# Designing a minibinder against a fungal carboxylic ester hydrolase

The target, a carboxylic ester hydrolase from leotiomyceta or possibly one domain of it: MQLLTAFASVAALAAAGTCQSITKVSGFNSGPTSLGMYVYVPKTLTKPAPIVVAIHHCQGSAQGYSTETKYMPLADSHGFILIYPNSRSSGGCFDVSSTATLTHNGGGDSQTIANMVTYAVANYGGDANRTFVTGTSSGAMMTNVMVGAYPNVFKAGSVYSGVPDGCFYVSGSTATQDPPGWSNSCANGQTTKTAQAWGDLTRSYYPSYTGARPRMQIWHGTADNTLHYPNYAETMKQWSNVLAVDLSKTTSNSPQSGYTQIIYGNGTTATASLVGYSAAGVGHTVPVHETMDLAFFGIA

The starting minibinder, 82 residues long: MYTKEDVAEVAKLVAEWAPKFAKHGFTELGVELDDEDNDYDFWAASDSDSFGYSSDDYDLLRSFREYLRRVLERLKERRRRR

Structure prediction before any mutation:
Amino acid sequence: MQLLTAFASVAALAAAGTCQSITKVSGFNSGPTSLGMYVYVPKTLTKPAPIVVAIHHCQGSAQGYSTETKYMPLADSHGFILIYPNSRSSGGCFDVSSTATLTHNGGGDSQTIANMVTYAVANYGGDANRTFVTGTSSGAMMTNVMVGAYPNVFKAGSVYSGVPDGCFYVSGSTATQDPPGWSNSCANGQTTKTAQAWGDLTRSYYPSYTGARPRMQIWHGTADNTLHYPNYAETMKQWSNVLAVDLSKTTSNSPQSGYTQIIYGNGTTATASLVGYSAAGVGHTVPVHETMDLAFFGIA
Amino acid sequence: MYTKEDVAEVAKLVAEWAPKFAKHGFTELGVELDDEDNDYDFWAASDSDSFGYSSDDYDLLRSFREYLRRVLERLKERRRRR
Repeated sequence: MQLLTAFASVAALAAAGTCQSITKVSGFNSGPTSLGMYVYVPKTLTKPAPIVVAIHHCQGSAQGYSTETKYMPLADSHGFILIYPNSRSSGGCFDVSSTATLTHNGGGDSQTIANMVTYAVANYGGDANRTFVTGTSSGAMMTNVMVGAYPNVFKAGSVYSGVPDGCFYVSGSTATQDPPGWSNSCANGQTTKTAQAWGDLTRSYYPSYTGARPRMQIWHGTADNTLHYPNYAETMKQWSNVLAVDLSKTTSNSPQSGYTQIIYGNGTTATASLVGYSAAGVGHTVPVHETMDLAFFGIA
Repeated sequence: MYTKEDVAEVAKLVAEWAPKFAKHGFTELGVELDDEDNDYDFWAASDSDSFGYSSDDYDLLRSFREYLRRVLERLKERRRRR
């Protein structure tokens, strides 16, 4: 086992800047799929501690996403656990196309990610009642799936440049195919449904669930040419129906110039059931707003 | 199957390539073993972007060098298109 120890040391040597790095959890082998589990657990932590699951984009990795986002320093200052799922697919994408992944306990990548939360609750003092999920692109699509199929696990989600839950379904795709299925109709913004049809679709993924559903924050750029901008409106319709809330406020230039914020239901930026951000002129992908995510989650 | 010599050679590759990636704002290059599948996870990252790749090639040094070339050429193409 001398070889495995030596390569772990090389990864640490490659890091520049801060000494913070995520750790692969070698004891995680629950499946059902072969995703890798990586964590960042602050040295000082009041337990039980919130959990944030941060899900990388295609052509990415857990290691890369942990560096390209600012969650690790924020975990040290605010006292939460980070989980970074790592895709092993050839393109670095997560599956969101198969019935297995879309369905509660259906045997796909979403179940593996849910099992990572179970592991962190059991092994790191994670708080099952304060667990949150966020992601970019492929990870954004998975964030919608996680919230849809595991509303019992997550209290809120933050979605950067995604598609509606179930939009990416491809007939006949499997949880283990590589590359994962890809819906061109959905990616091109051509899959549209009524709010009721979108809501019914999400509820169908966990039909026996009757509890509270997670709060959602949705971000999308108007110039997105990979997961096209119509997916923003479709995602907002979906969650507005699932959460049974209506548009209540629109604010221009929030949080910054060119962004339009919409709030659904009662509440503020940090407390509302559903918030959307349209980023004028922004392509694939919207830059992550980590501090706003933590405020929305009630961590900061 | 990876050796202490392989670790030393990866460190040399990182040192060789790091200045080239730094010109594009990429400050991390890394290799990690997946001991479950005997695979490698490669990554390159900046404070706003990253690339990752999982390799099942037993020739660590060749596959990592090829990965680094491929990512760097992608970054150079972005600059030429600007």

The site on the target combined a helical stretch, including Gln63, Gly64, Thr67, Glu68 and Lys70, with strand residues Tyr38 and Asn86 and loop residues such as Phe7, Lys24, Gln59 and Arg88. The binder met this largely polar surface mainly with three strands. Every effect on binding described here was estimated from computed structures, and none has been tested in the laboratory. Each round applied one or more substitutions to the running best and was compared with it.

Round 1. A11L, L29H, E32S and S48D together made predicted affinity much lower, and the starting design was retained. Binder Glu32 had rested against target Tyr38 and hydrogen-bonded to both Tyr38 and Gln63, a reach that serine would struggle to match. Binder Ser48 had only grazed target Glu68, while Ala11 and Leu29 had no lasting contact. The variant could not be placed reliably, and no single substitution could be blamed.

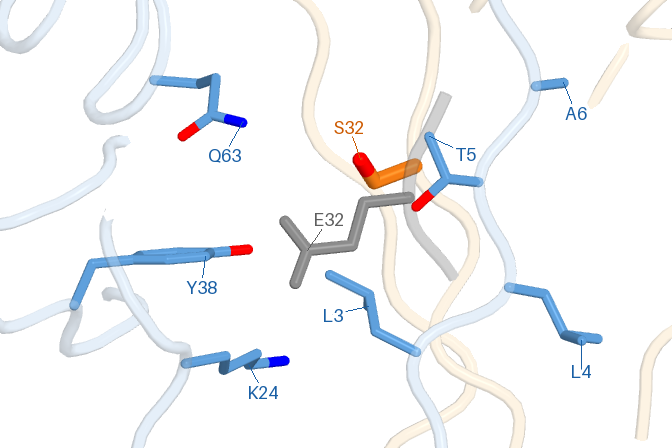
E32S with target residues including Lys24, Tyr38 and Gln63, showing the old side chain in gray, the new one in orange and the target's residues in blue. Only one of the repeated predictions is pictured each time, with dashes for its possible hydrogen bonds; the text goes by what most predictions agree on, which may be fewer bonds.

Round 2. With D34V, F51I, L60F and R74L, predicted binding was essentially unchanged, and the set was not kept. Valine removed the salt bridges from Asp34, in the binder's first strand, to target Lys24 and Arg88. The other three positions made faint contact or none, before and after. As the binder shifted, its Asp39 paired with target Lys24 and its Ser54 hydrogen-bonded to target Asn86, while contacts with target Tyr38 and Lys70 were lost. These gains and losses may have balanced out.

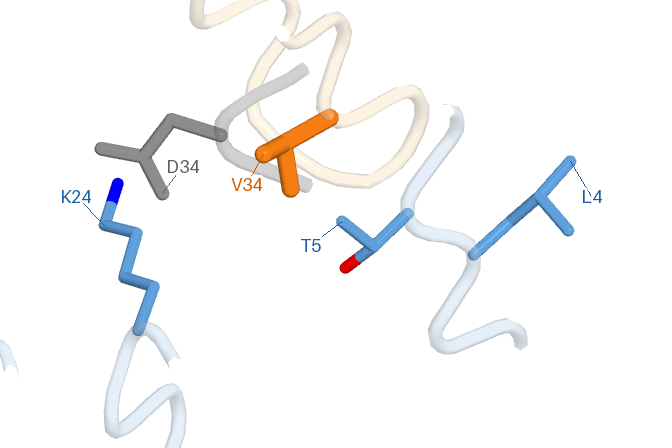
D34V with target Leu4, Thr5 and Lys24.

Round 3. The combination of V14Q, D37E, S48G and F51Y improved predicted binding and became the running best. In a binder loop, Gly48 formed a backbone-to-backbone hydrogen bond with target Glu68, which serine had only brushed. Glycine's freedom to turn may have allowed this, though it was not tested alone, and the other new residues made just glancing contacts. The repositioned binder gained salt bridges from its Asp39 and Asp47 to target Lys24 and Lys70, respectively, and a hydrogen bond from Ser54 to target Asn86. In exchange, binder Glu28 lost its hydrogen bond to target Thr67, and Glu32 let go of target Tyr38.

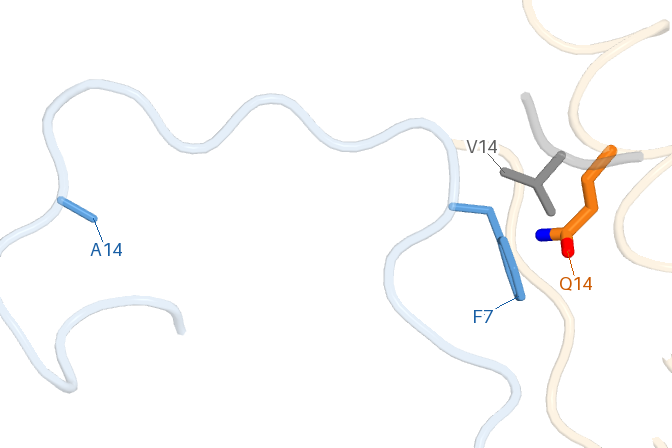
V14Q with target Phe7 and Ala14.

Round 4. S55E was predicted to be strongly deleterious and was discarded. Ser55, in the binder's third strand, had lightly touched target Arg88. Glutamate might seem a natural partner for arginine, yet no dependable binding arrangement emerged. That faint earlier contact did not explain so large a loss.

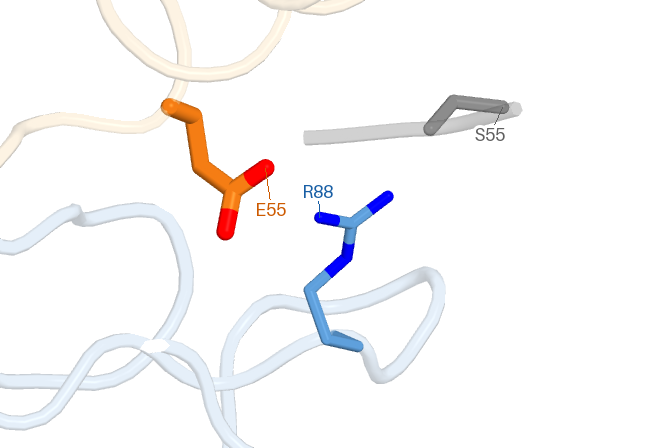
S55E with target Arg88.

Round 5. After V10M, the modelled interaction got much weaker, so valine stayed. Neither residue, in the binder's first helix, made steady contact with the target. The cause may have been indirect, such as the longer methionine disturbing the binder's own packing.

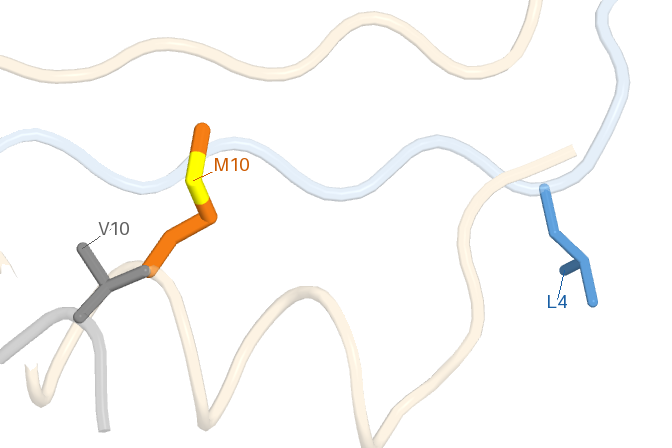
V10M with target Leu4.

Round 6. D34E, E37L, A45L and R74T sharply reduced predicted binding and were dropped. Binder Asp34 had formed a salt bridge with target Lys24, which Glu37 also skimmed. Binder Ala45 had sat against target Thr67, and Arg74, in the second helix, had hydrogen-bonded to target Gln59. Leucine may have crowded Thr67, or threonine fallen short of Gln59, but the complex was too uncertain to tell.

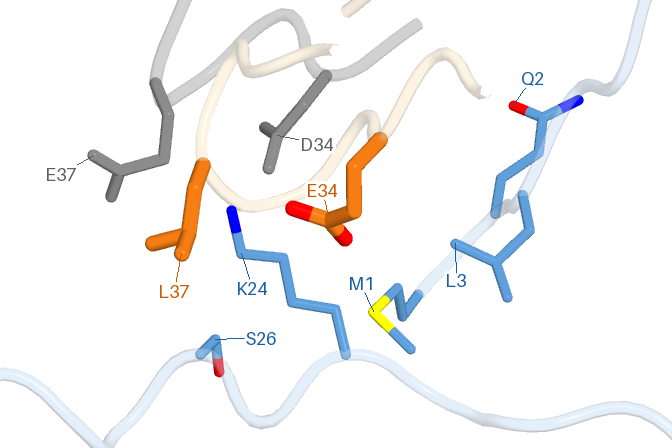
D34E and E37L with target residues including Lys24 and Ser26.

Round 7. E28T gave higher predicted affinity and was carried forward. In the binder's first strand, both the old glutamate and the new threonine leaned on target Thr67. The binder moved, but no new contact accounted for the gain. Threonine favors strands, and a compact, uncharged side chain may have suited a spot where glutamate had already lost its hydrogen bond.

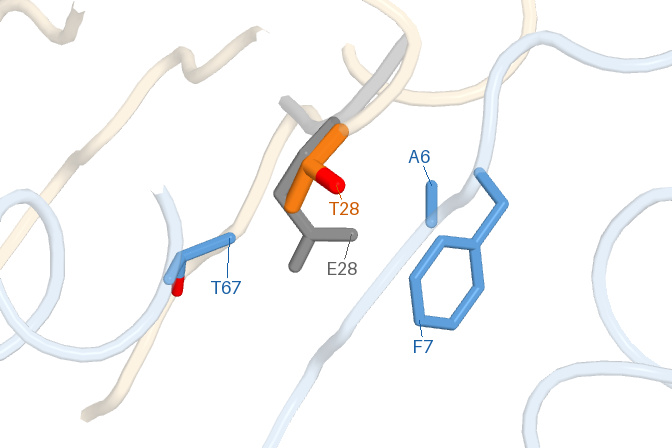
E28T with target Ala6, Phe7 and Thr67.

Round 8. The substitution S54T was predicted to be beneficial and joined the running best. Threonine preserved the hydrogen bond from the binder's third strand to target Asn86. With a shift in position, binder Asp41 settled against target Tyr38 and Gln63 and gained a hydrogen bond to Gln63. The added methyl group may have steadied the strand while leaving the hydroxyl free to do its job.

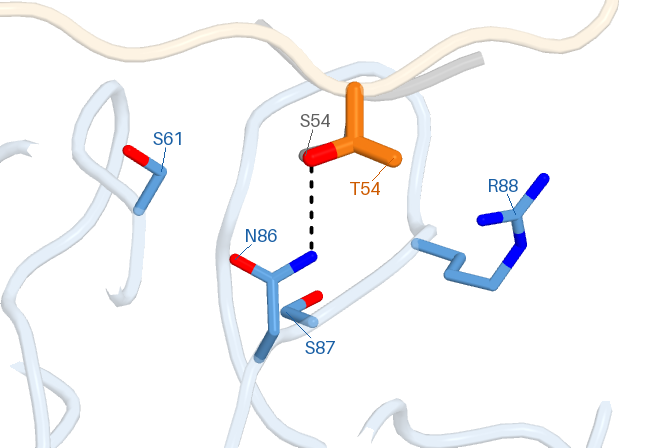
S54T with target Ser61, Asn86, Ser87 and Arg88.

Round 9. D56V left predicted affinity far lower and was rejected. Asp56, in a binder loop, had formed a salt bridge with target Arg88. Valine cannot make that pairing, and the variant found no convincing position on the target, suggesting that the charge served as an anchor.

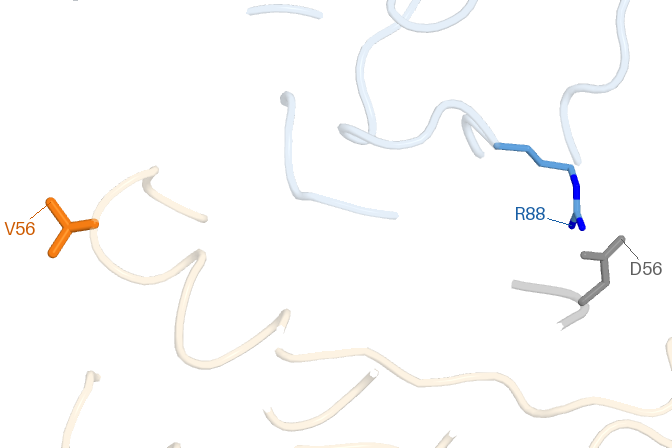
D56V with target Arg88.

Round 10. With D47P, the modelled interaction got weaker, and aspartate was retained. The salt bridge from this binder loop to target Lys70 gave way to a marginal contact with Glu68. Binder Asp41 also lost its packing against target Tyr38 and its hydrogen bond to Gln63. Proline both removes the charge and constrains the backbone, and either could have mattered.

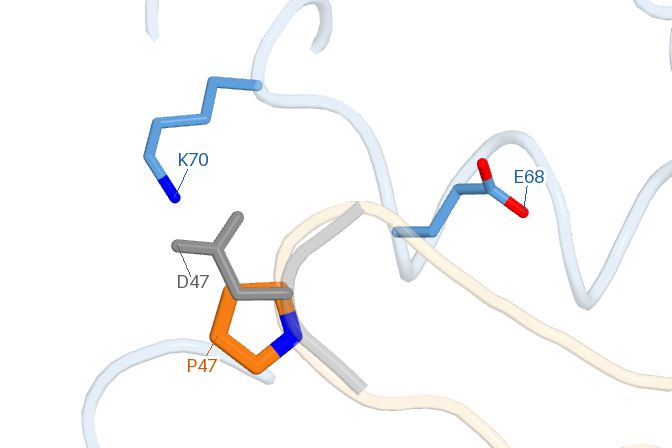
D47P with target Glu68 and Lys70.

Round 11. Together, D34W, E37W, D41T and D49H were predicted to be very harmful and were set aside. They removed four acidic side chains from the binder, including Asp34, paired with target Lys24, and Asp41, hydrogen-bonded to target Tyr38 and Gln63. No trustworthy complex remained. Lost polar contacts and the bulk of two tryptophans were both plausible causes.

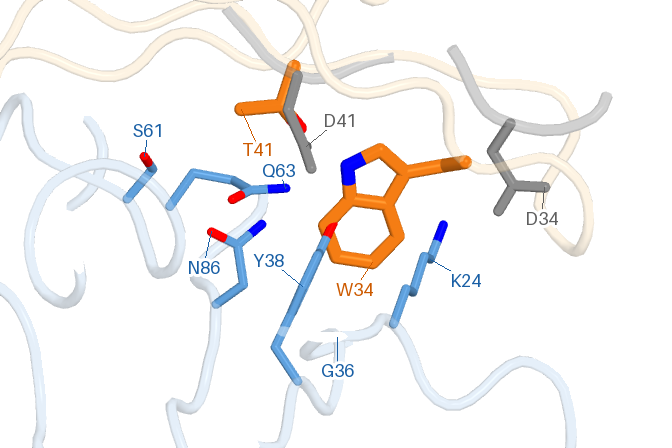
D34W and D41T with target residues including Lys24, Tyr38 and Gln63.

Round 12. L29F, V31R, F42I and Y53Q greatly reduced predicted binding, so the running best stood. In the binder's strands, Leu29 had grazed target Phe7, Phe42 and Tyr53 had brushed target Ser61, and Val31 had made no regular contact. Such light contacts hardly explained why the variant lacked a clear placement. These largely hydrophobic side chains may instead have supported the binder's fold.

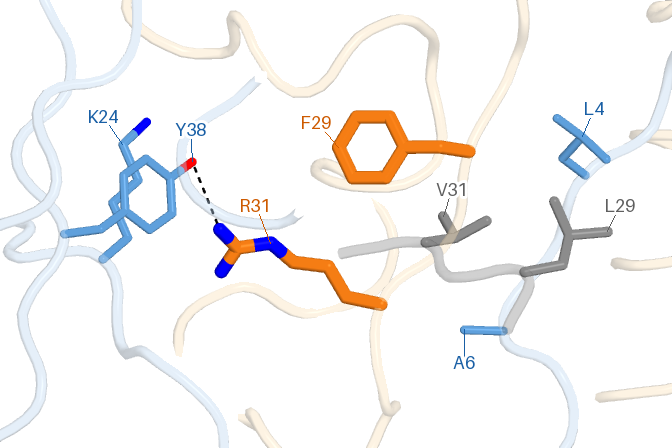
V31R and L29F with target Leu4, Ala6, Lys24 and Tyr38.

Round 13. Introducing Q14H, L29A, D34R and D47N made the modelled interaction far weaker, and none was kept. Binder Asp34 and Asp47 had paired with target Lys24 and Lys70, whereas arginine would repel a lysine and asparagine would offer it no charge. Binder Gln14 and Leu29 had only fleeting contacts around target Phe7. With the variant's position unresolved, the charge changes could not be separated from the loss of leucine's bulk.

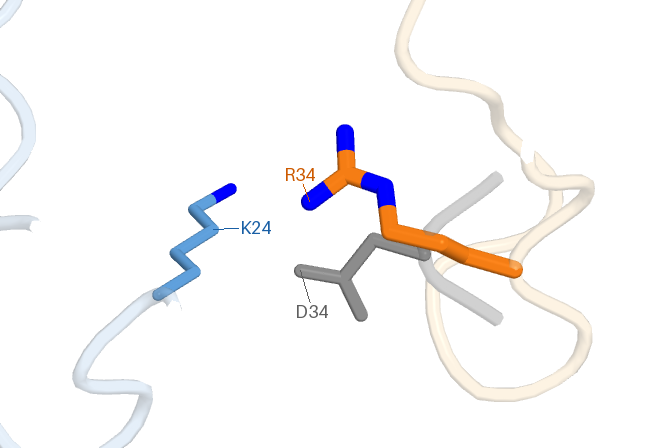
D34R with target Lys24.

Round 14. S46T lowered predicted affinity and was not adopted. Ser46, in the binder's second strand, had skimmed target Thr67 and Glu68, while threonine skimmed only Glu68. The binder shifted, and its Asp49 no longer lay near the like charge of target Glu68. That might have been expected to help, so the contacts left the loss unexplained.

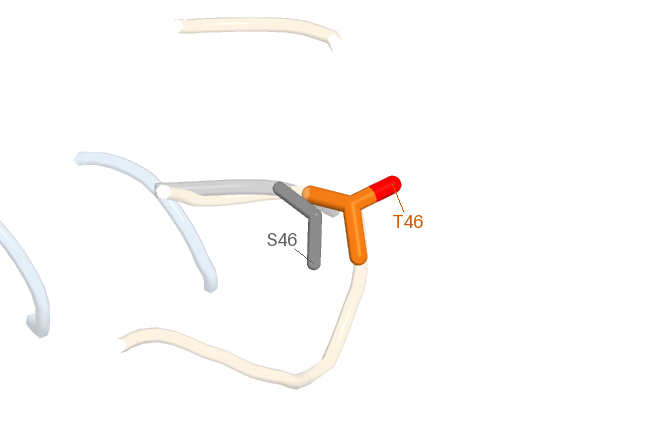
S46T in the binder, with no target residue close enough to be drawn.

Round 15. D49Y was predicted to be harmful, and the running best kept its aspartate. In the binder's third strand, tyrosine removed a negative charge near target Glu68 but made little contact with that residue. The binder moved, bringing its Tyr51 against target Gln59. Relieving an apparent repulsion again brought no net benefit, perhaps because the large ring favored a poorer overall fit.

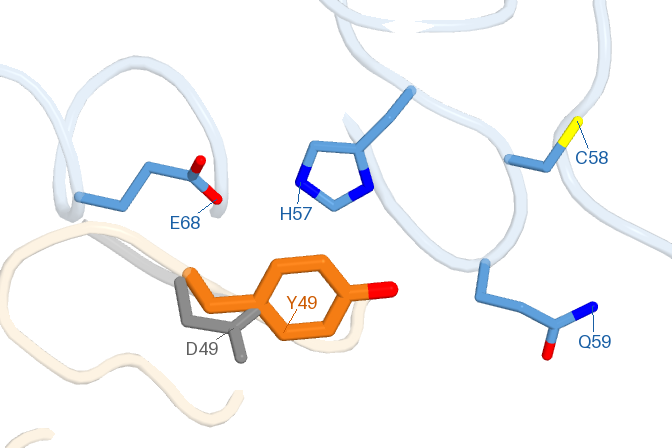
D49Y with target His57, Cys58, Gln59 and Glu68.

Round 16. With L29K, predicted binding was severely reduced, so leucine remained. Binder Leu29 had only just reached target Phe7, yet lysine left no well-defined complex. A charge here may have disrupted hydrophobic packing within the binder. The large losses with histidine, phenylalanine and alanine at this position were consistent with a need for leucine's shape, although each came with other substitutions.

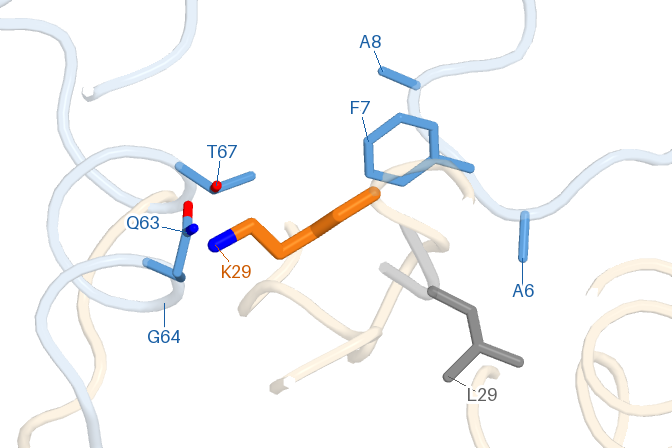
L29K with target residues including Phe7, Gln63 and Thr67.

The best design overall came from round 8 and carried V14Q, E28T, D37E, S48G, F51Y and S54T. Its predicted affinity was far higher than that of the start, and its interface was modelled with confidence.

Its sequence: MYTKEDVAEVAKLQAEWAPKFAKHGFTTLGVELDDEENDYDFWAASDGDSYGYTSDDYDLLRSFREYLRRVLERLKERRRRR

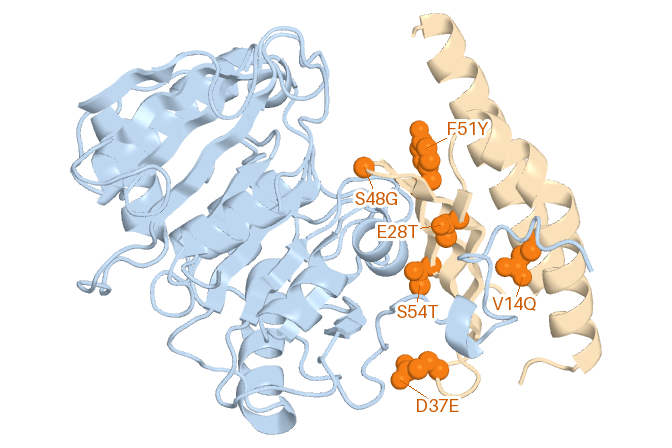
The whole final complex, with the target in pale blue, the binder in pale orange and side chains that differ from the start as orange spheres.

Against this target, the predictions favored acidic side chains facing the site's positive charges: binder Asp34 and Asp39 at target Lys24, Asp39 and Asp56 at target Arg88, and Asp47 at target Lys70. Single substitutions supported keeping Asp56 and Asp47, whereas Asp34 was replaced in one combination without a net predicted cost.

Elsewhere, they favored mostly compact residues and hydrogen bonds. Binder Thr28 and Ala45 lay against target Thr67, Thr54 bonded to target Asn86, Asp41 to target Tyr38 and Gln63, and Ser50 to target Gly64 and Glu68. Binder Gly48 and Gly52 made backbone bonds to target Glu68 and Gln59. Among the larger binder residues, Trp43 covered target Gln63 and Gly64 and bonded to Thr67, while Arg74 reached target Gln59. Of these positions, only 28 and 54 were tested alone, and both did better with threonine.

The predictions argued against disturbing binder Val10, Leu29 or Ser46, despite their scant contact with the target. They also disfavored two substitutions that looked sensible by charge alone: glutamate at binder position 55, near target Arg88, and tyrosine in place of binder Asp49, near target Glu68.